# Editing a nanobody against 5-carboxymethyl-2-hydroxymuconate isomerase

The target is 5-carboxymethyl-2-hydroxymuconate isomerase from Psychrosphaera.

Target sequence: MPHCIIEHSENFNKNIDELISSVFTGAAASELFNENDIKTRTLSYANYQVGKTKSPFIHIAAKILSGRTDEQKAKLSGSILLQMKKLDLGDYILTIEVIDIHRESHAGN

Starting nanobody, numbered sequentially along its chain: QVQLQESGGGLVQAGGSLRLSCAASGNIRSLRVLGWYRQAPGKEREFVAAITIFLITAYADSVKGRFTISRDNAKNTVYLQMNSLKPEDTAVYYCASLDPDYWGQGTQVTVSS

Folding the sequences together gives this model.
Amino acid sequence: MPHCIIEHSENFNKNIDELISSVFTGAAASELFNENDIKTRTLSYANYQVGKTKSPFIHIAAKILSGRTDEQKAKLSGSILLQMKKLDLGDYILTIEVIDIHRESHAGN
Amino acid sequence: QVQLQESGGGLVQAGGSLRLSCAASGNIRSLRVLGWYRQAPGKEREFVAAITIFLITAYADSVKGRFTISRDNAKNTVYLQMNSLKPEDTAVYYCASLDPDYWGQGTQVTVSS
Repeated sequence: MPHCIIEHSENFNKNIDELISSVFTGAAASELFNENDIKTRTLSYANYQVGKTKSPFIHIAAKILSGRTDEQKAKLSGSILLQMKKLDLGDYILTIEVIDIHRESHAGN
Repeated sequence: QVQLQESGGGLVQAGGSLRLSCAASGNIRSLRVLGWYRQAPGKEREFVAAITIFLITAYADSVKGRFTISRDNAKNTVYLQMNSLKPEDTAVYYCASLDPDYWGQGTQVTVSS
């Protein structure tokens, strides 16, 4: 039940389809999930700062049900990173985090 | 803190093979994603292949099926096996760490027709 949320500076609005496809491919390649359960979406930011600059950025939060090991989480973030680097989007700040969703309180249909 | 050194480049006829090696001077296990990029004269540097510490790979479409990336974590080395080489593969090939970011000096591959 992973939710992959791609936050990015607005200069990447022209790359939305590539971002979604790459993050989905990276999450799927980790082999931790059924592909049909991977949910990927973007948020664009016009107003932001990186330190004292407006350097382009992409930050990816992979939210997954708790219970995975540190090695499994590193495999997930590494697989996503590989796909992002394959895109070759020039100079920008790329960060990826894996976030546990509290399993016992999670609800869904 | 990590240095990457490429070797194995050279001149080869079309249809031939080369194997590139990249030696890391530090703990390669801290290099979670390793890969190869290339730059032909007058072109931008482009992605060729990458491999994670868990051996998950990705390839550029132009090389898929012809090139194979591998890594030997015990030897602190990543390899690029290049088969069925074409003149358009002529470029300087760079070994790179993509997490964290380190780059080698490059090795020339020239494919003659």

All structures and effects on binding described here are computed predictions, not measurements.

## I53V and D99V

I53V in CDR2 and D99V in CDR3 are together predicted to be strongly deleterious, so the starting design remains the template for further edits. There, binder Ile53 has no steady partner, while Asp99 rests against target Leu81. The variant cannot be placed reliably on the target, and the old contacts do not explain why.

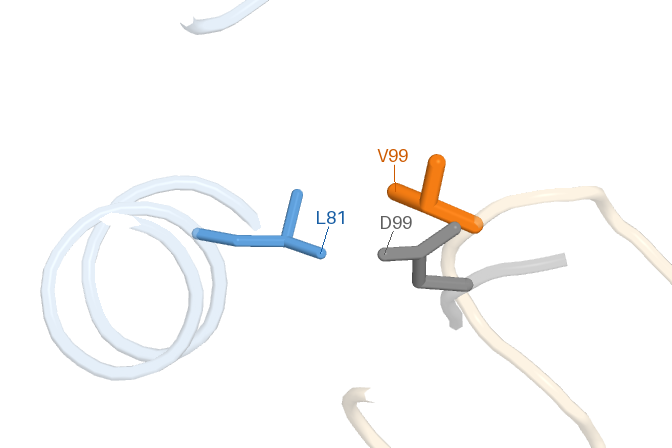
D99V beside target Leu81, with the old side chain gray, the new one orange and the target blue. These views use one predicted model apiece and draw its polar contacts as dashes; some don't hold up in repeat predictions, and the text doesn't count them.

## R32L and T57I

With R32L in CDR1 and T57I in CDR2, the modelled interface improves greatly, and both edits enter the template. Binder Arg32 hydrogen-bonds to target Ser77 and the backbone of Ala74; leucine instead packs against Ala74 and Gly78. These small residues leave a shallow patch of helix that plausibly suits a nonpolar side chain. Binder position 57 only grazes target Leu82 before and after, but its contribution cannot be separated.

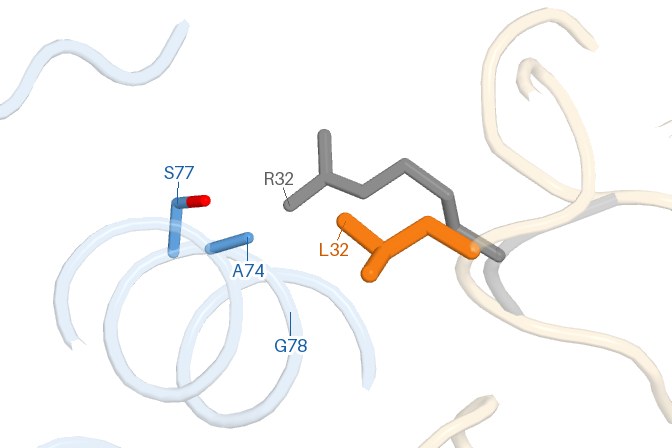
R32L beside target Ala74, Ser77 and Gly78.

## R29Y and D99V

Pairing R29Y in CDR1 with D99V ranks worse than the new template, and the pair is dropped. Neither arginine nor tyrosine at binder position 29 engages the target steadily. Val99 keeps the contact with target Leu81, and framework Phe47 gains a backbone hydrogen bond to target Asp88, so the contacts leave the decline unexplained.

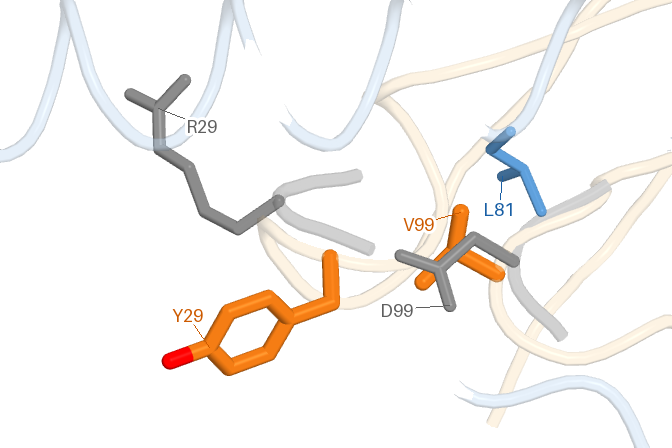
D99V and R29Y, shown with target Leu81.

## L32H and A58F

L32H, combined with A58F in CDR2, makes the modelled interface deteriorate sharply. In the template, Leu32 covers target Ala74 and Gly78, and Ala58 meets target Leu82; the variant has no dependable binding orientation. A phenyl ring may crowd the space around alanine's methyl group, although the more polar histidine could also be responsible.

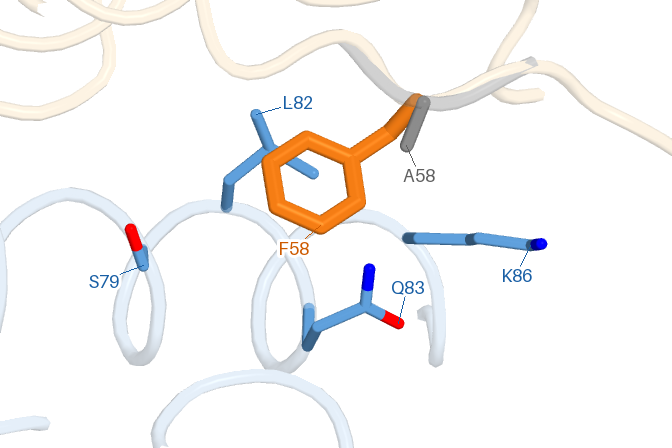
A58F overlaid on the template's pose, with target Ser79, Leu82, Gln83 and Lys86.

## A58Y and L98E

The variant carrying A58Y and the CDR3 edit L98E ranks far worse. Its placement is uncertain, leaving only the old contacts to reason from. Tyrosine adds bulk where alanine meets target Leu82. Glutamate might seem a natural partner for target Lys85, but it replaces a leucine that already packs against that residue.

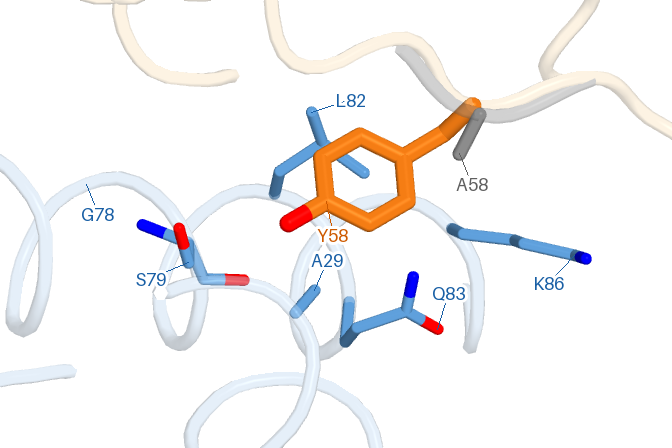
A58Y overlaid on the template's pose, with target residues including Leu82, Gln83 and Lys86.

## L32R and I51P

Reverting CDR1 through L32R while adding I51P in CDR2 is predicted to be highly deleterious. No convincing complex emerges. Arginine removes the leucine that covers target Ala74 and Gly78, yet the starting design docks with it. Binder Ile51 only brushes target Leu82, so proline may add harm by distorting the nanobody's own backbone.

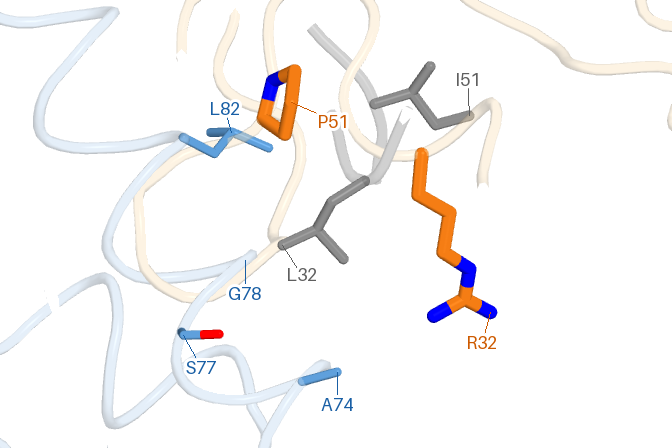
L32R and I51P overlaid on the template's pose, with target Ala74, Ser77, Gly78 and Leu82.

## L32I and L98V

L32I and L98V together rank far worse. Both leucines pack against the target in the template, one at Ala74 and Gly78 and the other at Lys85, whereas the variant finds no reliable position. The replacements remain hydrophobic but branch closer to the backbone, suggesting that shape matters at one or both sites.

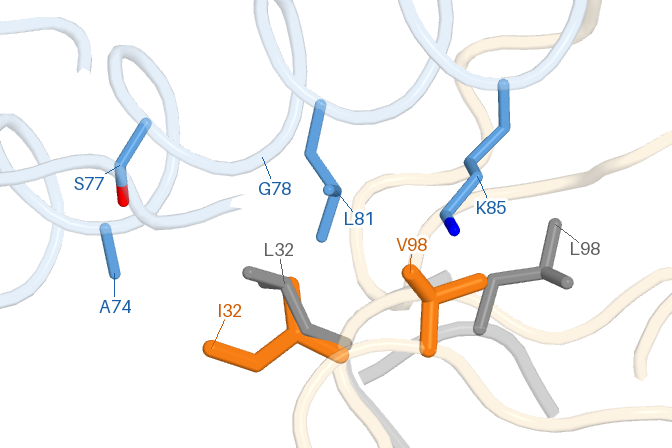
L98V and L32I with target Ala74, Ser77, Gly78, Leu81 and Lys85.

## A58L and D101Y

When A58L accompanies D101Y in CDR3, the modelled interface deteriorates severely, and the docking becomes uncertain. Leucine enlarges the side chain facing target Leu82, while tyrosine cannot reproduce the salt bridge from binder Asp101 to target Lys85. Crowding, lost charge pairing or both could account for the result.

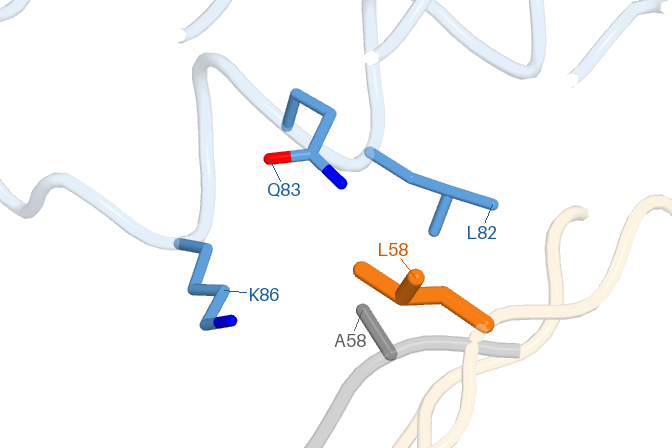
A58L beside target Leu82, Gln83 and Lys86.

## L32Q and V33F

The adjacent CDR1 edits L32Q and V33F are predicted to be strongly deleterious. Glutamine gives up leucine's packing on target Ala74 and Gly78, and phenylalanine reaches the same target residues as valine, Gly78 and Leu81. Binder Ile56 also loses contact with target Ala29. The variant appears to surrender nonpolar packing without finding new partners for its ring, despite an added backbone hydrogen bond from binder Leu98 to target Lys85.

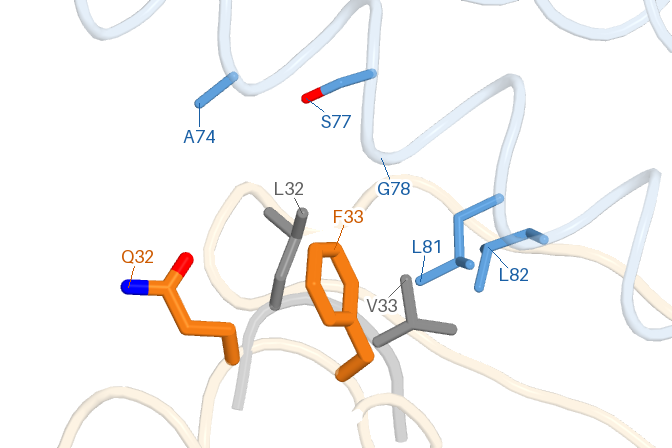
V33F and L32Q with target Ala74, Ser77, Gly78, Leu81 and Leu82.

## I56L and D99T

I56L in CDR2 with D99T is predicted to be neutral, and the template stands. Leu56 retains target Lys75 but loses Ala29, and Thr99 only skims target Leu81. Binder Ala50 lets go of target Leu82, and Tyr59 loses its backbone hydrogen bond to target Lys86. New contacts may compensate: binder Phe47 packs against and hydrogen-bonds to target Asp88, and Ala58 reaches target Lys86.

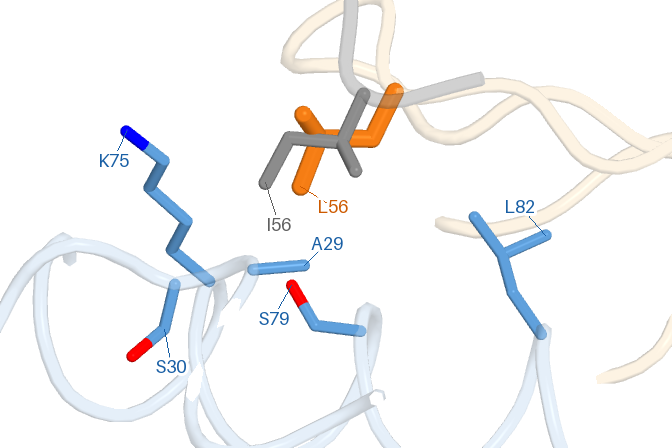
I56L with target Ala29, Ser30, Lys75, Ser79 and Leu82.

## A50N and A58M

The CDR2 pair A50N and A58M ranks far worse. Both template alanines lie against target Leu82, and the variant yields no trustworthy pose. Their small size may leave room for that leucine, which a polar amide or a long methionine could obstruct.

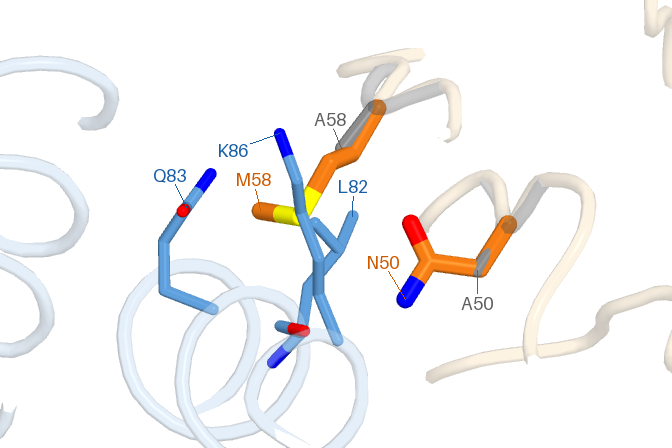
A58M and A50N overlaid on the template's pose, with target Leu82, Gln83 and Lys86.

## A58S and D99L

With A58S and D99L, the modelled interface deteriorates greatly. Ser58 still meets target Leu82 and adds a hydrogen bond to target Lys86, while Leu99 keeps the contact with target Leu81. These contacts offer no clear cause, though partly burying a hydroxyl can cost more than its hydrogen bond returns.

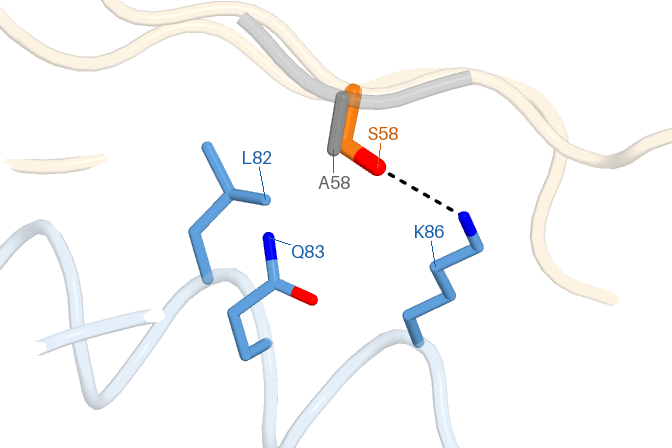
A58S beside target Leu82, Gln83 and Lys86.

## F54R and D101E

F54R in CDR2 together with D101E is predicted to be severely deleterious. The variant has no well-defined pose. In the template, Phe54 lies across target Glu71, Ala74 and Lys75; arginine could pair with the glutamate, but removes the ring and brings positive charge near the lysine. Glu101 keeps its charge, although its extra length may disturb the salt bridge to target Lys85.

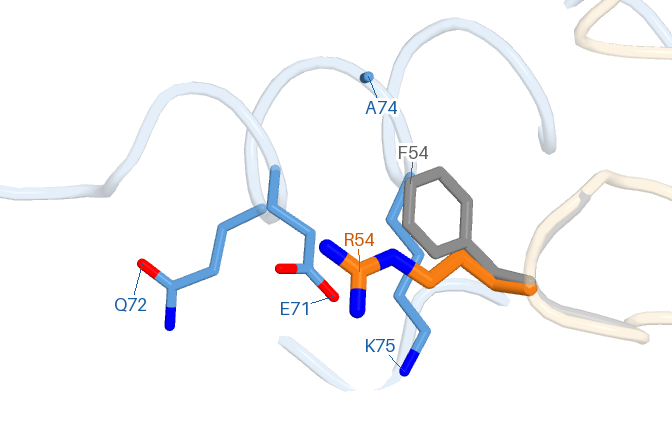
F54R overlaid on the template's pose, with target Glu71, Gln72, Ala74 and Lys75.

## D99V and P100N

The CDR3 edits D99V and P100N are predicted to be beneficial, and this variant becomes the template. Valine offers target Leu81 a nonpolar neighbor in place of a carboxylate, and binder Phe47 gains a backbone hydrogen bond to target Asp88. Both features also occur in the poorer variant with R29Y, so the accompanying edit matters. Binder position 100 has no steady partner before or after; replacing proline may let the loop settle differently.

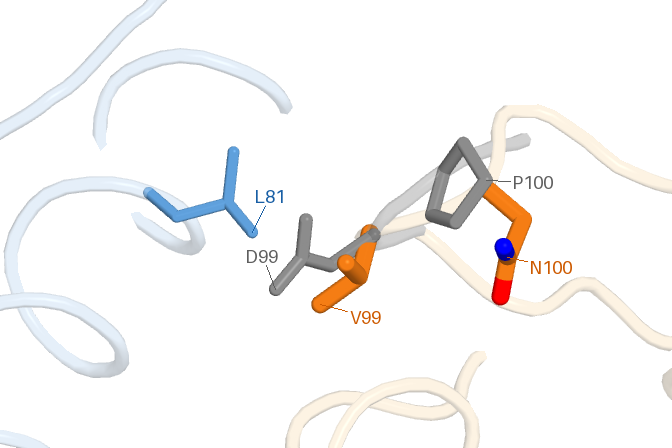
D99V and P100N, shown with target Leu81.

## I28E and I53V

I28E in CDR1 plus I53V ranks about level with the template and is not retained. Neither position makes a lasting target contact in either form, which fits the result. This variant contains both Val53 and Val99, so their poor showing in the first variant seems to depend on the surrounding sequence.

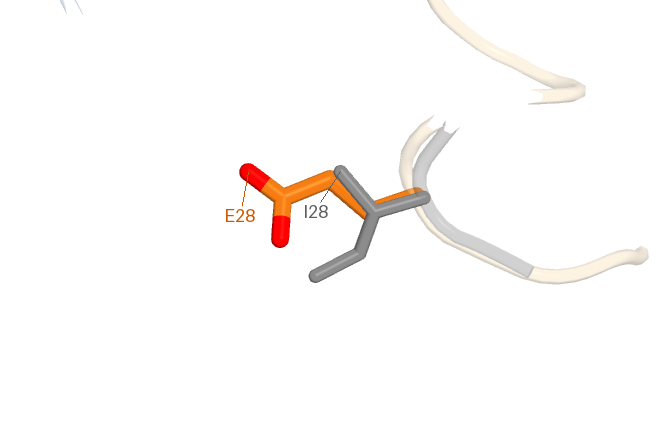
I28E, with no target residue near enough to be drawn.

## I57V and A58T

Under I57V and A58T, the modelled interface deteriorates. Binder position 57 stays in marginal contact with target Leu82. Thr58 keeps its packing on that leucine, reaches target Lys86 and hydrogen-bonds to target Gln83, but binder Phe47 loses its backbone bond to target Asp88. The larger, polar side chain may gain local contacts at the expense of the wider fit.

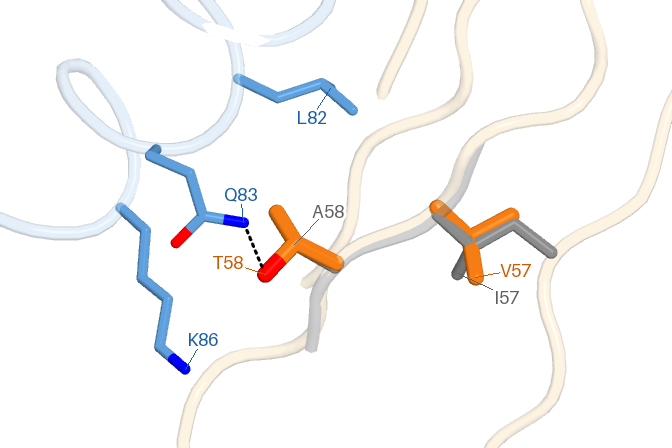
A58T and I57V with target Leu82, Gln83 and Lys86.

## F54Y and L98V

Combining F54Y with L98V ranks far worse. Tyrosine preserves the ring's packing and adds a hydrogen bond to the backbone of target Glu71, while valine touches target Leu81 as well as Lys85. However, binder Phe47 loses its packing on target Lys85 and its backbone bond to Asp88, and binder Tyr59 loses its bond to target Lys86. Either edit may shift the nanobody away from this end of the helix.

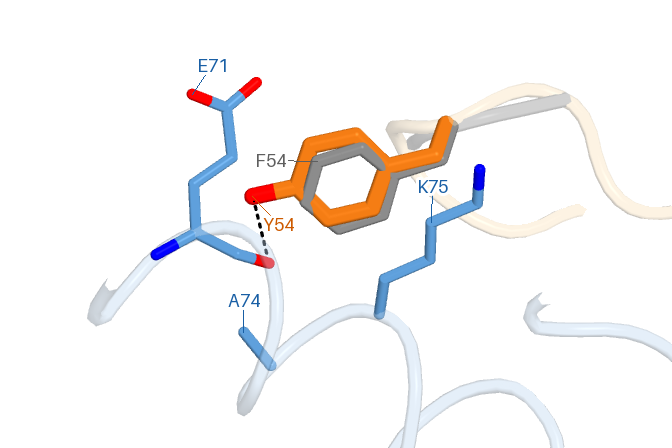
F54Y beside target Glu71, Ala74 and Lys75.

## F54Y and D101Y

F54Y paired with D101Y is predicted to be strongly deleterious. Tyr54 again bonds to the backbone of target Glu71, but now packs only against Lys75. Tyr101 trades the salt bridge with target Lys85 for packing on it and a hydrogen bond to the backbone of target Leu94. The new bonds apparently cannot repay the lost packing and charge pairing.

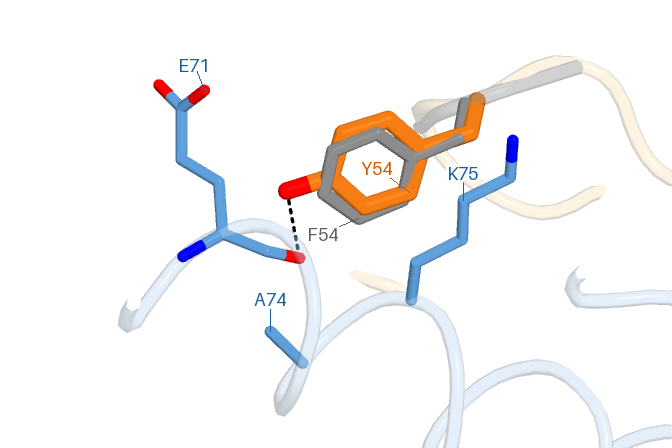
F54Y with target Glu71, Ala74 and Lys75.

## V33P and I51F

With V33P and I51F, the modelled interface deteriorates drastically, and no reliable pose remains. Template Val33 sits against target Gly78, Leu81 and Leu82, whereas Ile51 scarcely reaches target Leu82. Proline may deform a central contact, and phenylalanine may disturb the packing of CDR2 itself.

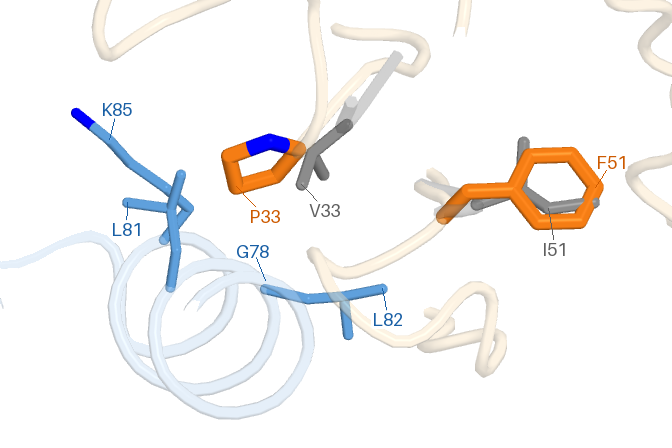
V33P and I51F overlaid on the template's pose, with target Gly78, Leu81, Leu82 and Lys85.

## The design with R32L, T57I, D99V and P100N

The best design carries R32L, T57I, D99V and P100N. It ranks far better than the starting nanobody, and its interface is predicted with confidence.

Final sequence: QVQLQESGGGLVQAGGSLRLSCAASGNIRSLLVLGWYRQAPGKEREFVAAITIFLIIAYADSVKGRFTISRDNAKNTVYLQMNSLKPEDTAVYYCASLVNDYWGQGTQVTVSS

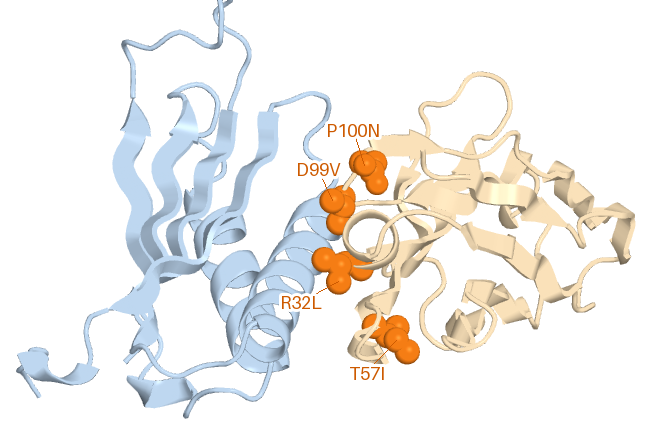
The final complex, with the target pale blue, the binder pale orange and the side chains changed by R32L, T57I, D99V and P100N as orange spheres.

## What the target asks of a binder

The predictions favor close nonpolar packing along the target's helical surface from Glu71 to Lys86. Binder Val33, Ala50, Thr52 and Ala58 gather around target Leu82, and Val99 meets target Leu81. Binder Phe54 covers target Glu71, Ala74 and Lys75, while Ile56 links target Lys75 and Ala29. Leucine is the favored residue among those tried at binder position 32, although its packing is not a steady feature of the final model.

At the other end, the models favor binder Leu98 and Asp101 for packing and charge pairing with target Lys85. Binder Phe47 lays its ring against target Lys85, Lys86 and Asp88, and both it and Tyr59 contribute backbone hydrogen bonds.

Because the edits come in pairs, preferences at single positions remain inferences. The most consistent is for alanine at binder position 58, where every variant with a replacement ranks worse. The predictions also discourage proline at binder positions 33 and 51, replacing Phe54, Leu98 or Asp101 even conservatively, and adding hydrogen bonds at the cost of existing packing.